Designing a minibinder against a bacterial EVE domain-containing protein

The target is a bacterial EVE domain-containing protein.

Target sequence: MAYWLFKSEPGVWSWDDQVAKGDAGEEWDGVRNYQARNFMRDMAVGDRGFFYHSQAEKAVVGIVEVCAEAHPDSTTDDDRWDCVDIKAVKPLAQPVTLGQIKARDDLADMALVKSARLSVQPVTDAEWKIVCKMGGL

Starting binder sequence: GGRREIIERFLKENPEIFEAPDVEDMIMKIEESDENVKALGMDVDEDFSEEDYKIIEEAIEKKLSQ

A model of the two together, with the target as the first chain:
């Protein structure tokens, strides 16, 4: 089982929007970064991820599950872009802000801290456990 | 226009980009480095557009063909 993090602008696609899609899930479309696309190509159905609200909020708010492996992104005719589907699993009991994450020495190497431009990124098992505990799970 | 000229100048000034094994890895080397993104005059907090990727890819391929 691998763990990931997905960044979304909440004014464009919020956690509540993701929840509303239910078990069918939704394409994680619109990713235009090669590194992020390559991470999506490494995902397997059943992998778990954090749903992160970017922009002003800057917080992990929920847990998602990969429900379709990488396939062509339906929002472009450019064949370089693939995406996965994800579905909402459950909210964190409390949001975990980027500021809270940056305050921890044991999360200093987390991709969320090190790579501002990387909207889809890996999370280690250790990082996953820490952030889940911070979020009251 | 000016965007392509900036990108071509960047590639000339940063030949280490071409040490990567293929075009995708060259582009990843550019996009993953805040210093490279800044050198292109681009916002480190924004993704490249599809047009940006096309221009970058074409400029790399042009240089590789020389």
């Amino acid at each position: 089982m691998a763990y990931w993090l997905f960044k979304s602008e909440p004014g464009v696609w919020s956690w509540d929007d993701q929840v509303a899609k239910g078990d069918a899930g939704e394409e994680w479309d619109g990713v235009r970064n090669y590194q992020a696309r390559n991470f999506m190509r490494d995902m397997a159905v059943g992998d778990r991820g954090f749903f992160y609200h970017s922009q002003a909020e800057k917080a992990v708010v929920g847990i998602v599950e990969v429900c379709a492996e990488a396939h062509p992104d339906s929002t472009t005719d450019d064949d370089r872009w693939d995406c996965v589907d994800i579905k909402a699993v459950k909210p964190l009991a409390q949001p975990v802000t980027l500021g809270q994450i940056k305050a921890r020495d044991d999360l200093a190497d987390m991709a969320l801290v090190k790579s501002a431009r990387l909207s889809v990124q890996p999370v280690t098992d250790a990082e996953w456990k820490i952030v889940c505990k911070m979020g009251g799970l | 226009g000016g965007r392509r000229e900036i990108i071509e100048r960047f590639l000339k000034e940063n030949p280490e980009i071409f040490e990567a094994p293929d075009v995708e890895d060259m582009i990843m080397k550019i996009e993953e480095s805040d210093e490279n993104v800044k050198a292109l005059g681009m916002d480190v907090d924004e993704d490249f557009s599809e047009e940006d990727y096309k221009i970058i890819e074409e400029a790399i391929e042009k240089k590789l063909s020389q």

All structures and outcomes here are computed, not measured, with each effect on binding judged from a model of the complex.

1. The edit E32Y, in binder helix 3, has a negative predicted effect relative to the starting design, which serves as the baseline. The glutamate only grazes target Q35, yet with tyrosine the binder cannot be placed reliably. So slight a contact does not explain the loss.

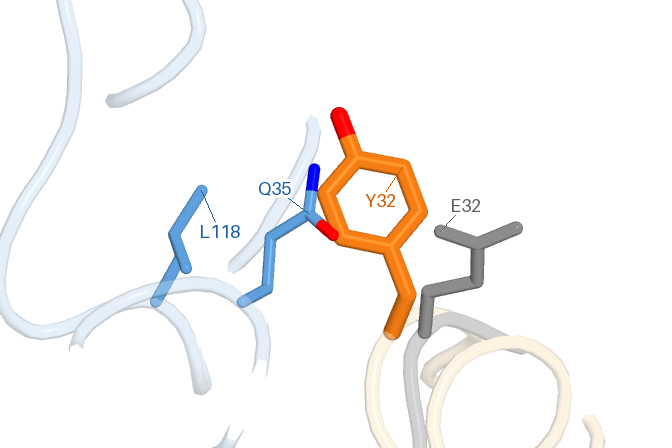
Binder edit E32Y near target Q35 and L118, with the old side chain gray, the new one orange and target residues blue. Dashes in these pictures mark polar contacts in a single prediction; the discussion ignores those that don't recur across predictions.

2. Pairing E46S in a loop with Y53Q in helix 5 leaves predicted binding about the same. Serine keeps the backbone hydrogen bond to target R117. Glutamine gives up the tyrosine's packing against target R32, Y34 and W81 and its hydrogen bond to the R32 backbone. Binder D47 now bonds to that backbone and rests against target N33, which may compensate. Neither edit is kept.

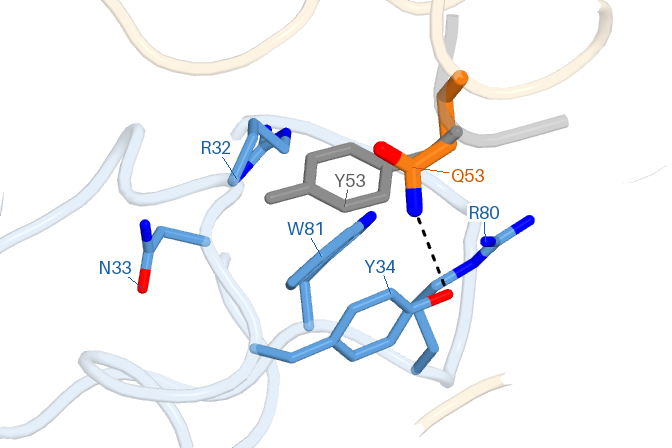
Binder edit Y53Q with target R32, N33, Y34, R80 and W81.

3. With E50K, in helix 5, the design is predicted to bind more weakly. The glutamate forms a salt bridge with target R32 and a hydrogen bond with target T76, although it lies near the like-charged target D78. The lysine variant has no dependable pose and is dropped. Pairing with the arginine probably matters more than relieving repulsion from the aspartate.

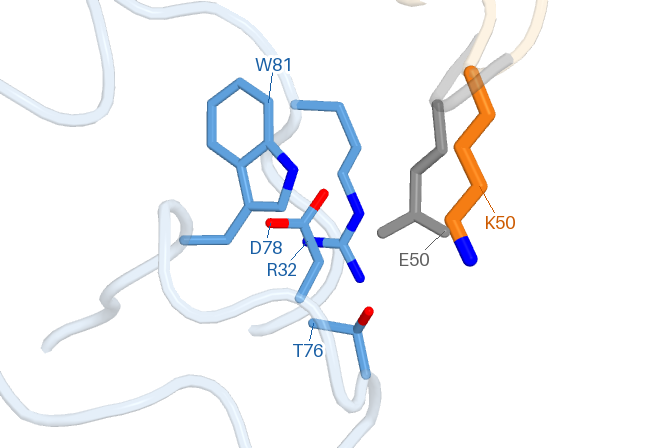
Binder edit E50K with target R32, T76, D78 and W81.

4. For E31F in helix 3 together with the loop edit V44P, the predicted effect is negative. Binder E31 hydrogen-bonds to the backbone of target Y34 and Q35, while V44 only brushes target R117. The variant's placement is uncertain. Phenylalanine cannot make those hydrogen bonds and proline restricts a loop, so either could be responsible, and both are discarded.

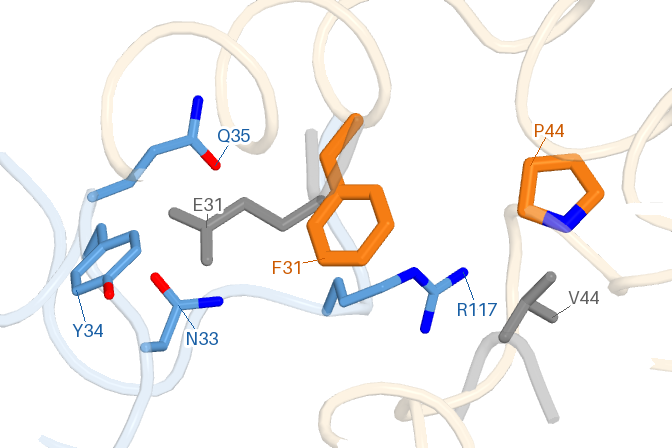
Binder edits E31F and V44P with target N33, Y34, Q35 and R117.

5. The loop edit A20G and the helix 5 edit K54E together make no clear difference to predicted binding. Position 20 has no lasting target contact with either residue. At position 54, a marginal contact with target R80 gives way to a negative charge near target D78, apparently at little net cost. The baseline stays.

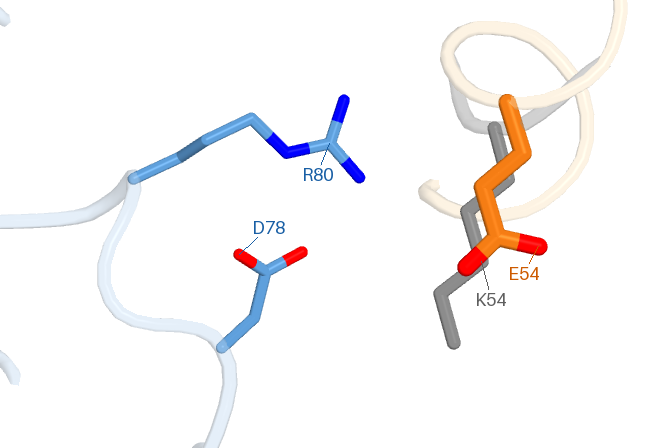
Binder edit K54E with target D78 and R80.

6. The single edit E31V is predicted to weaken binding. The glutamate lies against target N33 and Y34 and bonds to the neighbouring backbone, whereas the valine variant finds no convincing position and is set aside. A short, nonpolar branch cannot accept hydrogen bonds, which suggests that this site needs reach and polarity.

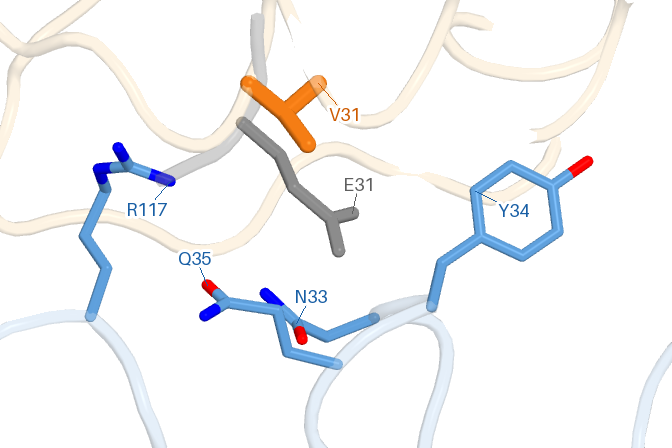
Binder edit E31V with target N33, Y34, Q35 and R117.

7. In helix 3, M28H has a negative predicted effect and is not kept. Methionine packs against the ring of target Y34, but the histidine variant gives no trustworthy model of the contact. A rigid, polar imidazole may suit this surface less well than a nonpolar chain.

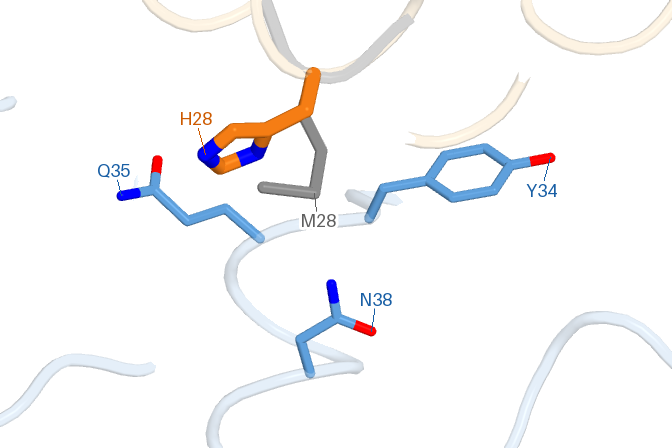
Binder edit M28H, laid onto the earlier design's pose, with target Y34, Q35 and N38.

8. With M28I at the same position, the design is predicted to bind more tightly and becomes the baseline. Isoleucine sits against target Y34 just as methionine does, so the contacts alone do not explain the gain. Taken with step 7, the result suggests a preference for an aliphatic side chain, perhaps one with less flexibility to lose on binding.

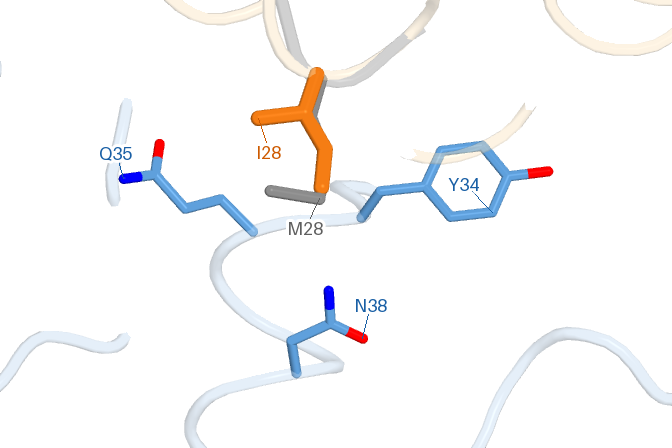
Binder edit M28I with target Y34, Q35 and N38.

9. Combining E31K with the loop edit D47Y has a strongly negative predicted effect, and the baseline stands. Binder D47 makes only glancing contact with target R32 and R117, and the variant cannot be positioned with confidence. Lysine cannot accept hydrogen bonds from the target backbone as E31 can. That fits steps 4 and 6, although D47Y may share the blame.

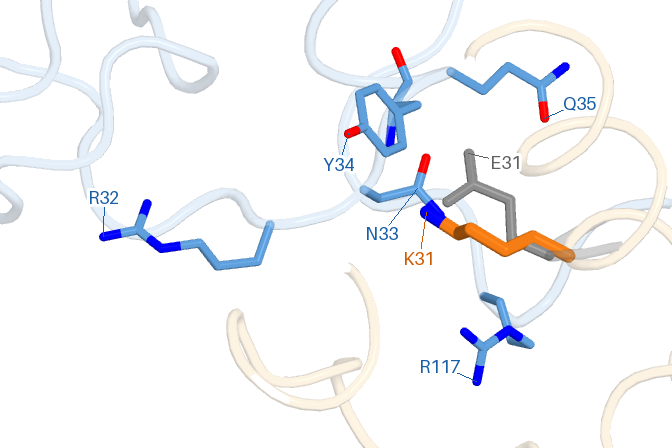
Binder edit E31K, laid onto the earlier design's pose, with target R32, N33, Y34, Q35 and R117.

10. A design carrying E24W in helix 3 and K54D in helix 5 is predicted to bind far more weakly and is dropped. Binder E24 rests on target Y34 and forms a salt bridge with target R37, while K54 scarcely reaches target R80. No reliable pose emerges. Losing the salt bridge to a bulky, neutral ring is a plausible cause, but this step does not separate the edits.

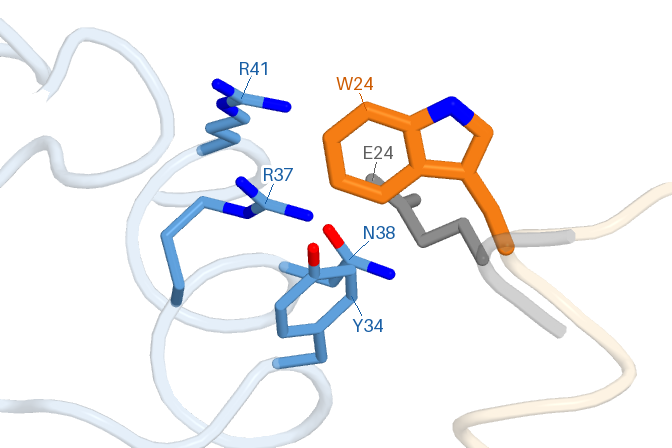
Binder edit E24W with target Y34, R37, N38 and R41.

11. When D43Y in a loop accompanies E57W in helix 5, the predicted effect is negative. In the baseline, D43 hardly meets target R117, but E57 hydrogen-bonds to target Y34 and pairs with the charge of target R80. Tryptophan cannot replace that salt bridge, which may contribute, though the variant's binding mode is unresolved. Neither edit is carried forward.

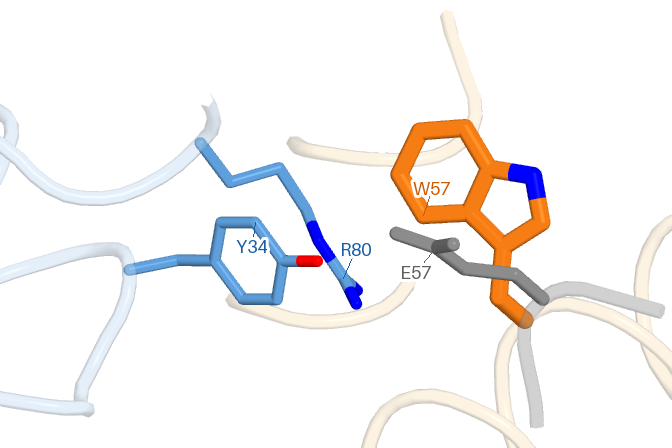
Binder edit E57W with target Y34 and R80.

12. Together, V37N in helix 4 and K54D have a strongly positive predicted effect, and both enter the baseline. Asparagine packs against target R117 as valine does, while aspartate turns a faint contact with target R80 into a salt bridge. Elsewhere, binder E24 and E31 gain hydrogen bonds to target N38 and N33, respectively. Target R117 gains a salt bridge with binder D34 and loses its bonds to the backbone of binder E31 and E46. Better charge pairing may underlie the gain, but neither edit can be credited alone.

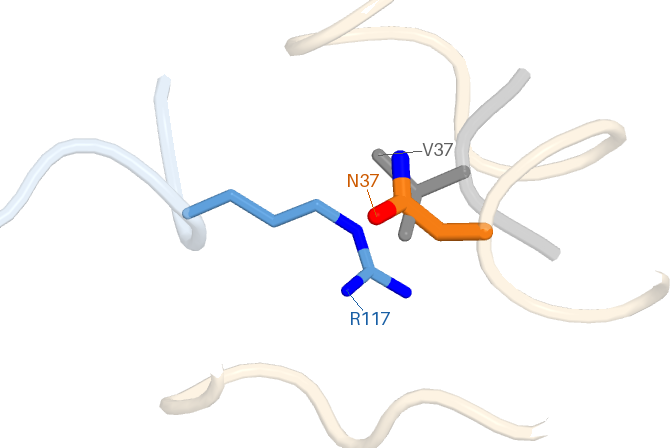
Binder edit V37N with target R117, the old binder laid onto the new pose.

13. Adding D25L in helix 3 and N36F in helix 4 gives a design predicted to bind more tightly, and it becomes the baseline. Neither position holds a steady contact with the target before or after. Binder D43 exchanges a backbone hydrogen bond to target R117 for a hydrogen bond to target Q55, and binder D45 no longer sits near the like-charged target E9. The benefit appears indirect, and the contacts do not show how it arises.

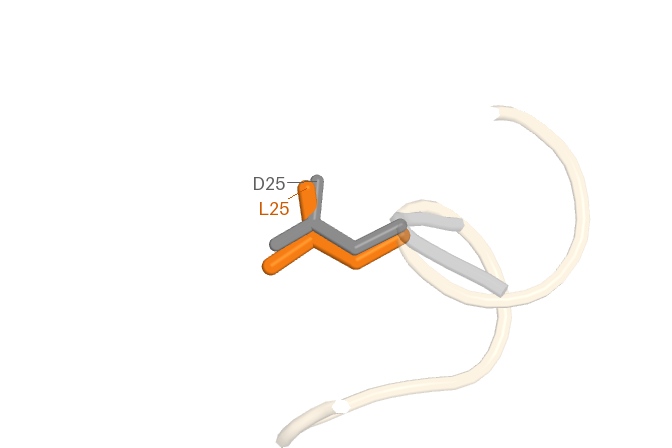
Binder edit D25L, with no target residue close enough to be drawn.

14. The predicted effect of E24W with the loop edit M42W is strongly negative, and both are discarded. Binder E24 engages target Y34, R37 and N38, whereas M42 only skims target R117. The variant has no well-defined placement. Since E24W also appears in step 10, it is the likelier cause, although it is not tested alone.

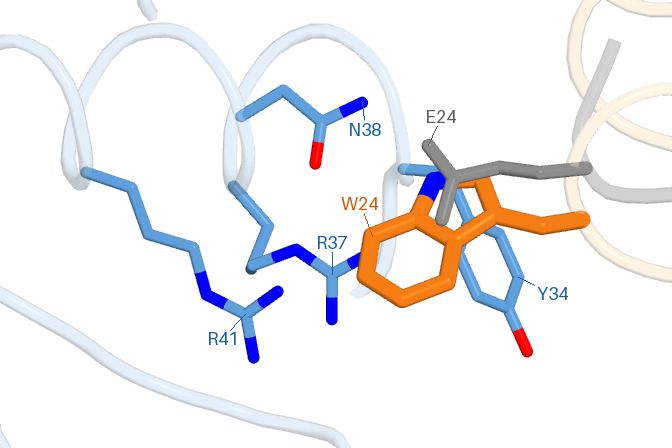
Binder edit E24W with target Y34, R37, N38 and R41.

15. With Y53T alone, the design is predicted to bind far more weakly, so tyrosine stays. Threonine still bonds to the backbone of target R32 and touches target Y34 and W81, but no longer packs against R32. Binder D45 and D47 find new partners, including target K7 and S119, while binder I28, E31 and D34 lose interactions with target Q35, N33 and R117, respectively. Because glutamine is tolerated in step 2, with E46S and an earlier baseline, the cost may reflect this wider rearrangement more than the missing ring.

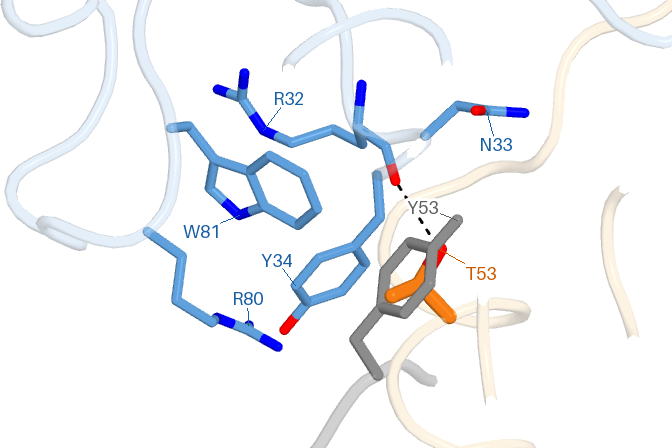
Binder edit Y53T with target R32, N33, Y34, R80 and W81.

16. The loop edit D45Q, made with D54Y, has a large negative predicted effect, and the baseline is unchanged. Position 45 leaves its hydrogen bonds with target Q55 to contact target A116. Tyrosine lies against target R80 and bonds to target D78, but the salt bridge is gone. Binder D43 and D47 also release target Q55 and R32, respectively. New contacts, including one from binder E32 to target Q35, apparently fail to compensate, and either edit could be responsible.

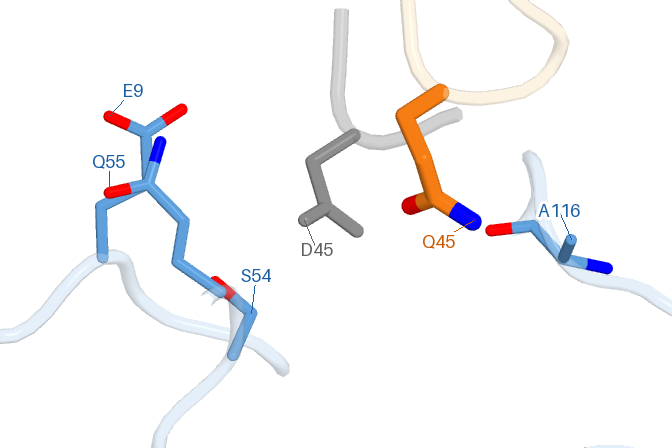
Binder edit D45Q with target E9, S54, Q55 and A116.

The best design is the baseline from step 13, carrying D25L, M28I, N36F, V37N and K54D. It is predicted to bind far more tightly than the starting design, and its interface is modelled with confidence.

Final binder sequence: GGRREIIERFLKENPEIFEAPDVELMIIKIEESDEFNKALGMDVDEDFSEEDYDIIEEAIEKKLSQ

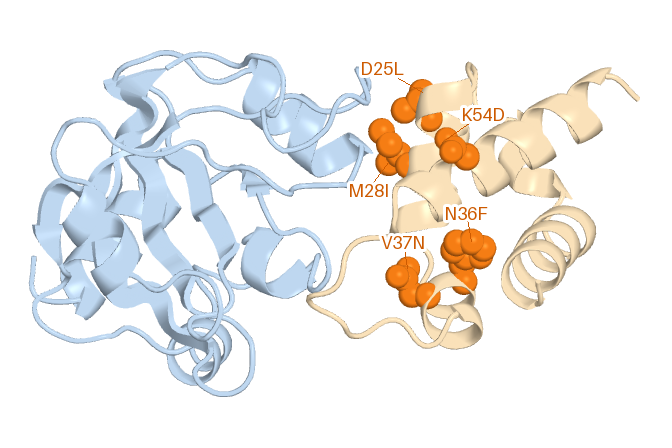
The whole final complex, with the target pale blue, the binder pale orange and side chains that differ from the start as orange spheres.

The predictions favor a binder that packs around target Y34 and offers acidic side chains to the surrounding arginines. Binder I27, I28 and Y53 supply much of the packing, with isoleucine preferred to methionine or histidine at 28, and tyrosine to threonine at 53. Binder E31 supplies a long hydrogen-bond acceptor for the backbone of target Y34 and Q35. Among the charges, binder E24 pairs with target R37, binder D34 with target R117, binder E50 with target R32, and binder D54 and E57 with target R80. In the binder loop, D43 and D45 hydrogen-bond to target Q55, and D47 to the backbone of target R32. Several of these roles rest on modelled contacts or paired edits alone.

The predictions argue against reversing the charge at binder position 50, giving up the glutamate at 31, or trading interface carboxylates for bulky aromatic rings. They also favor exploring positions outside the interface, where the D25L and N36F pair helps without any steady target contact.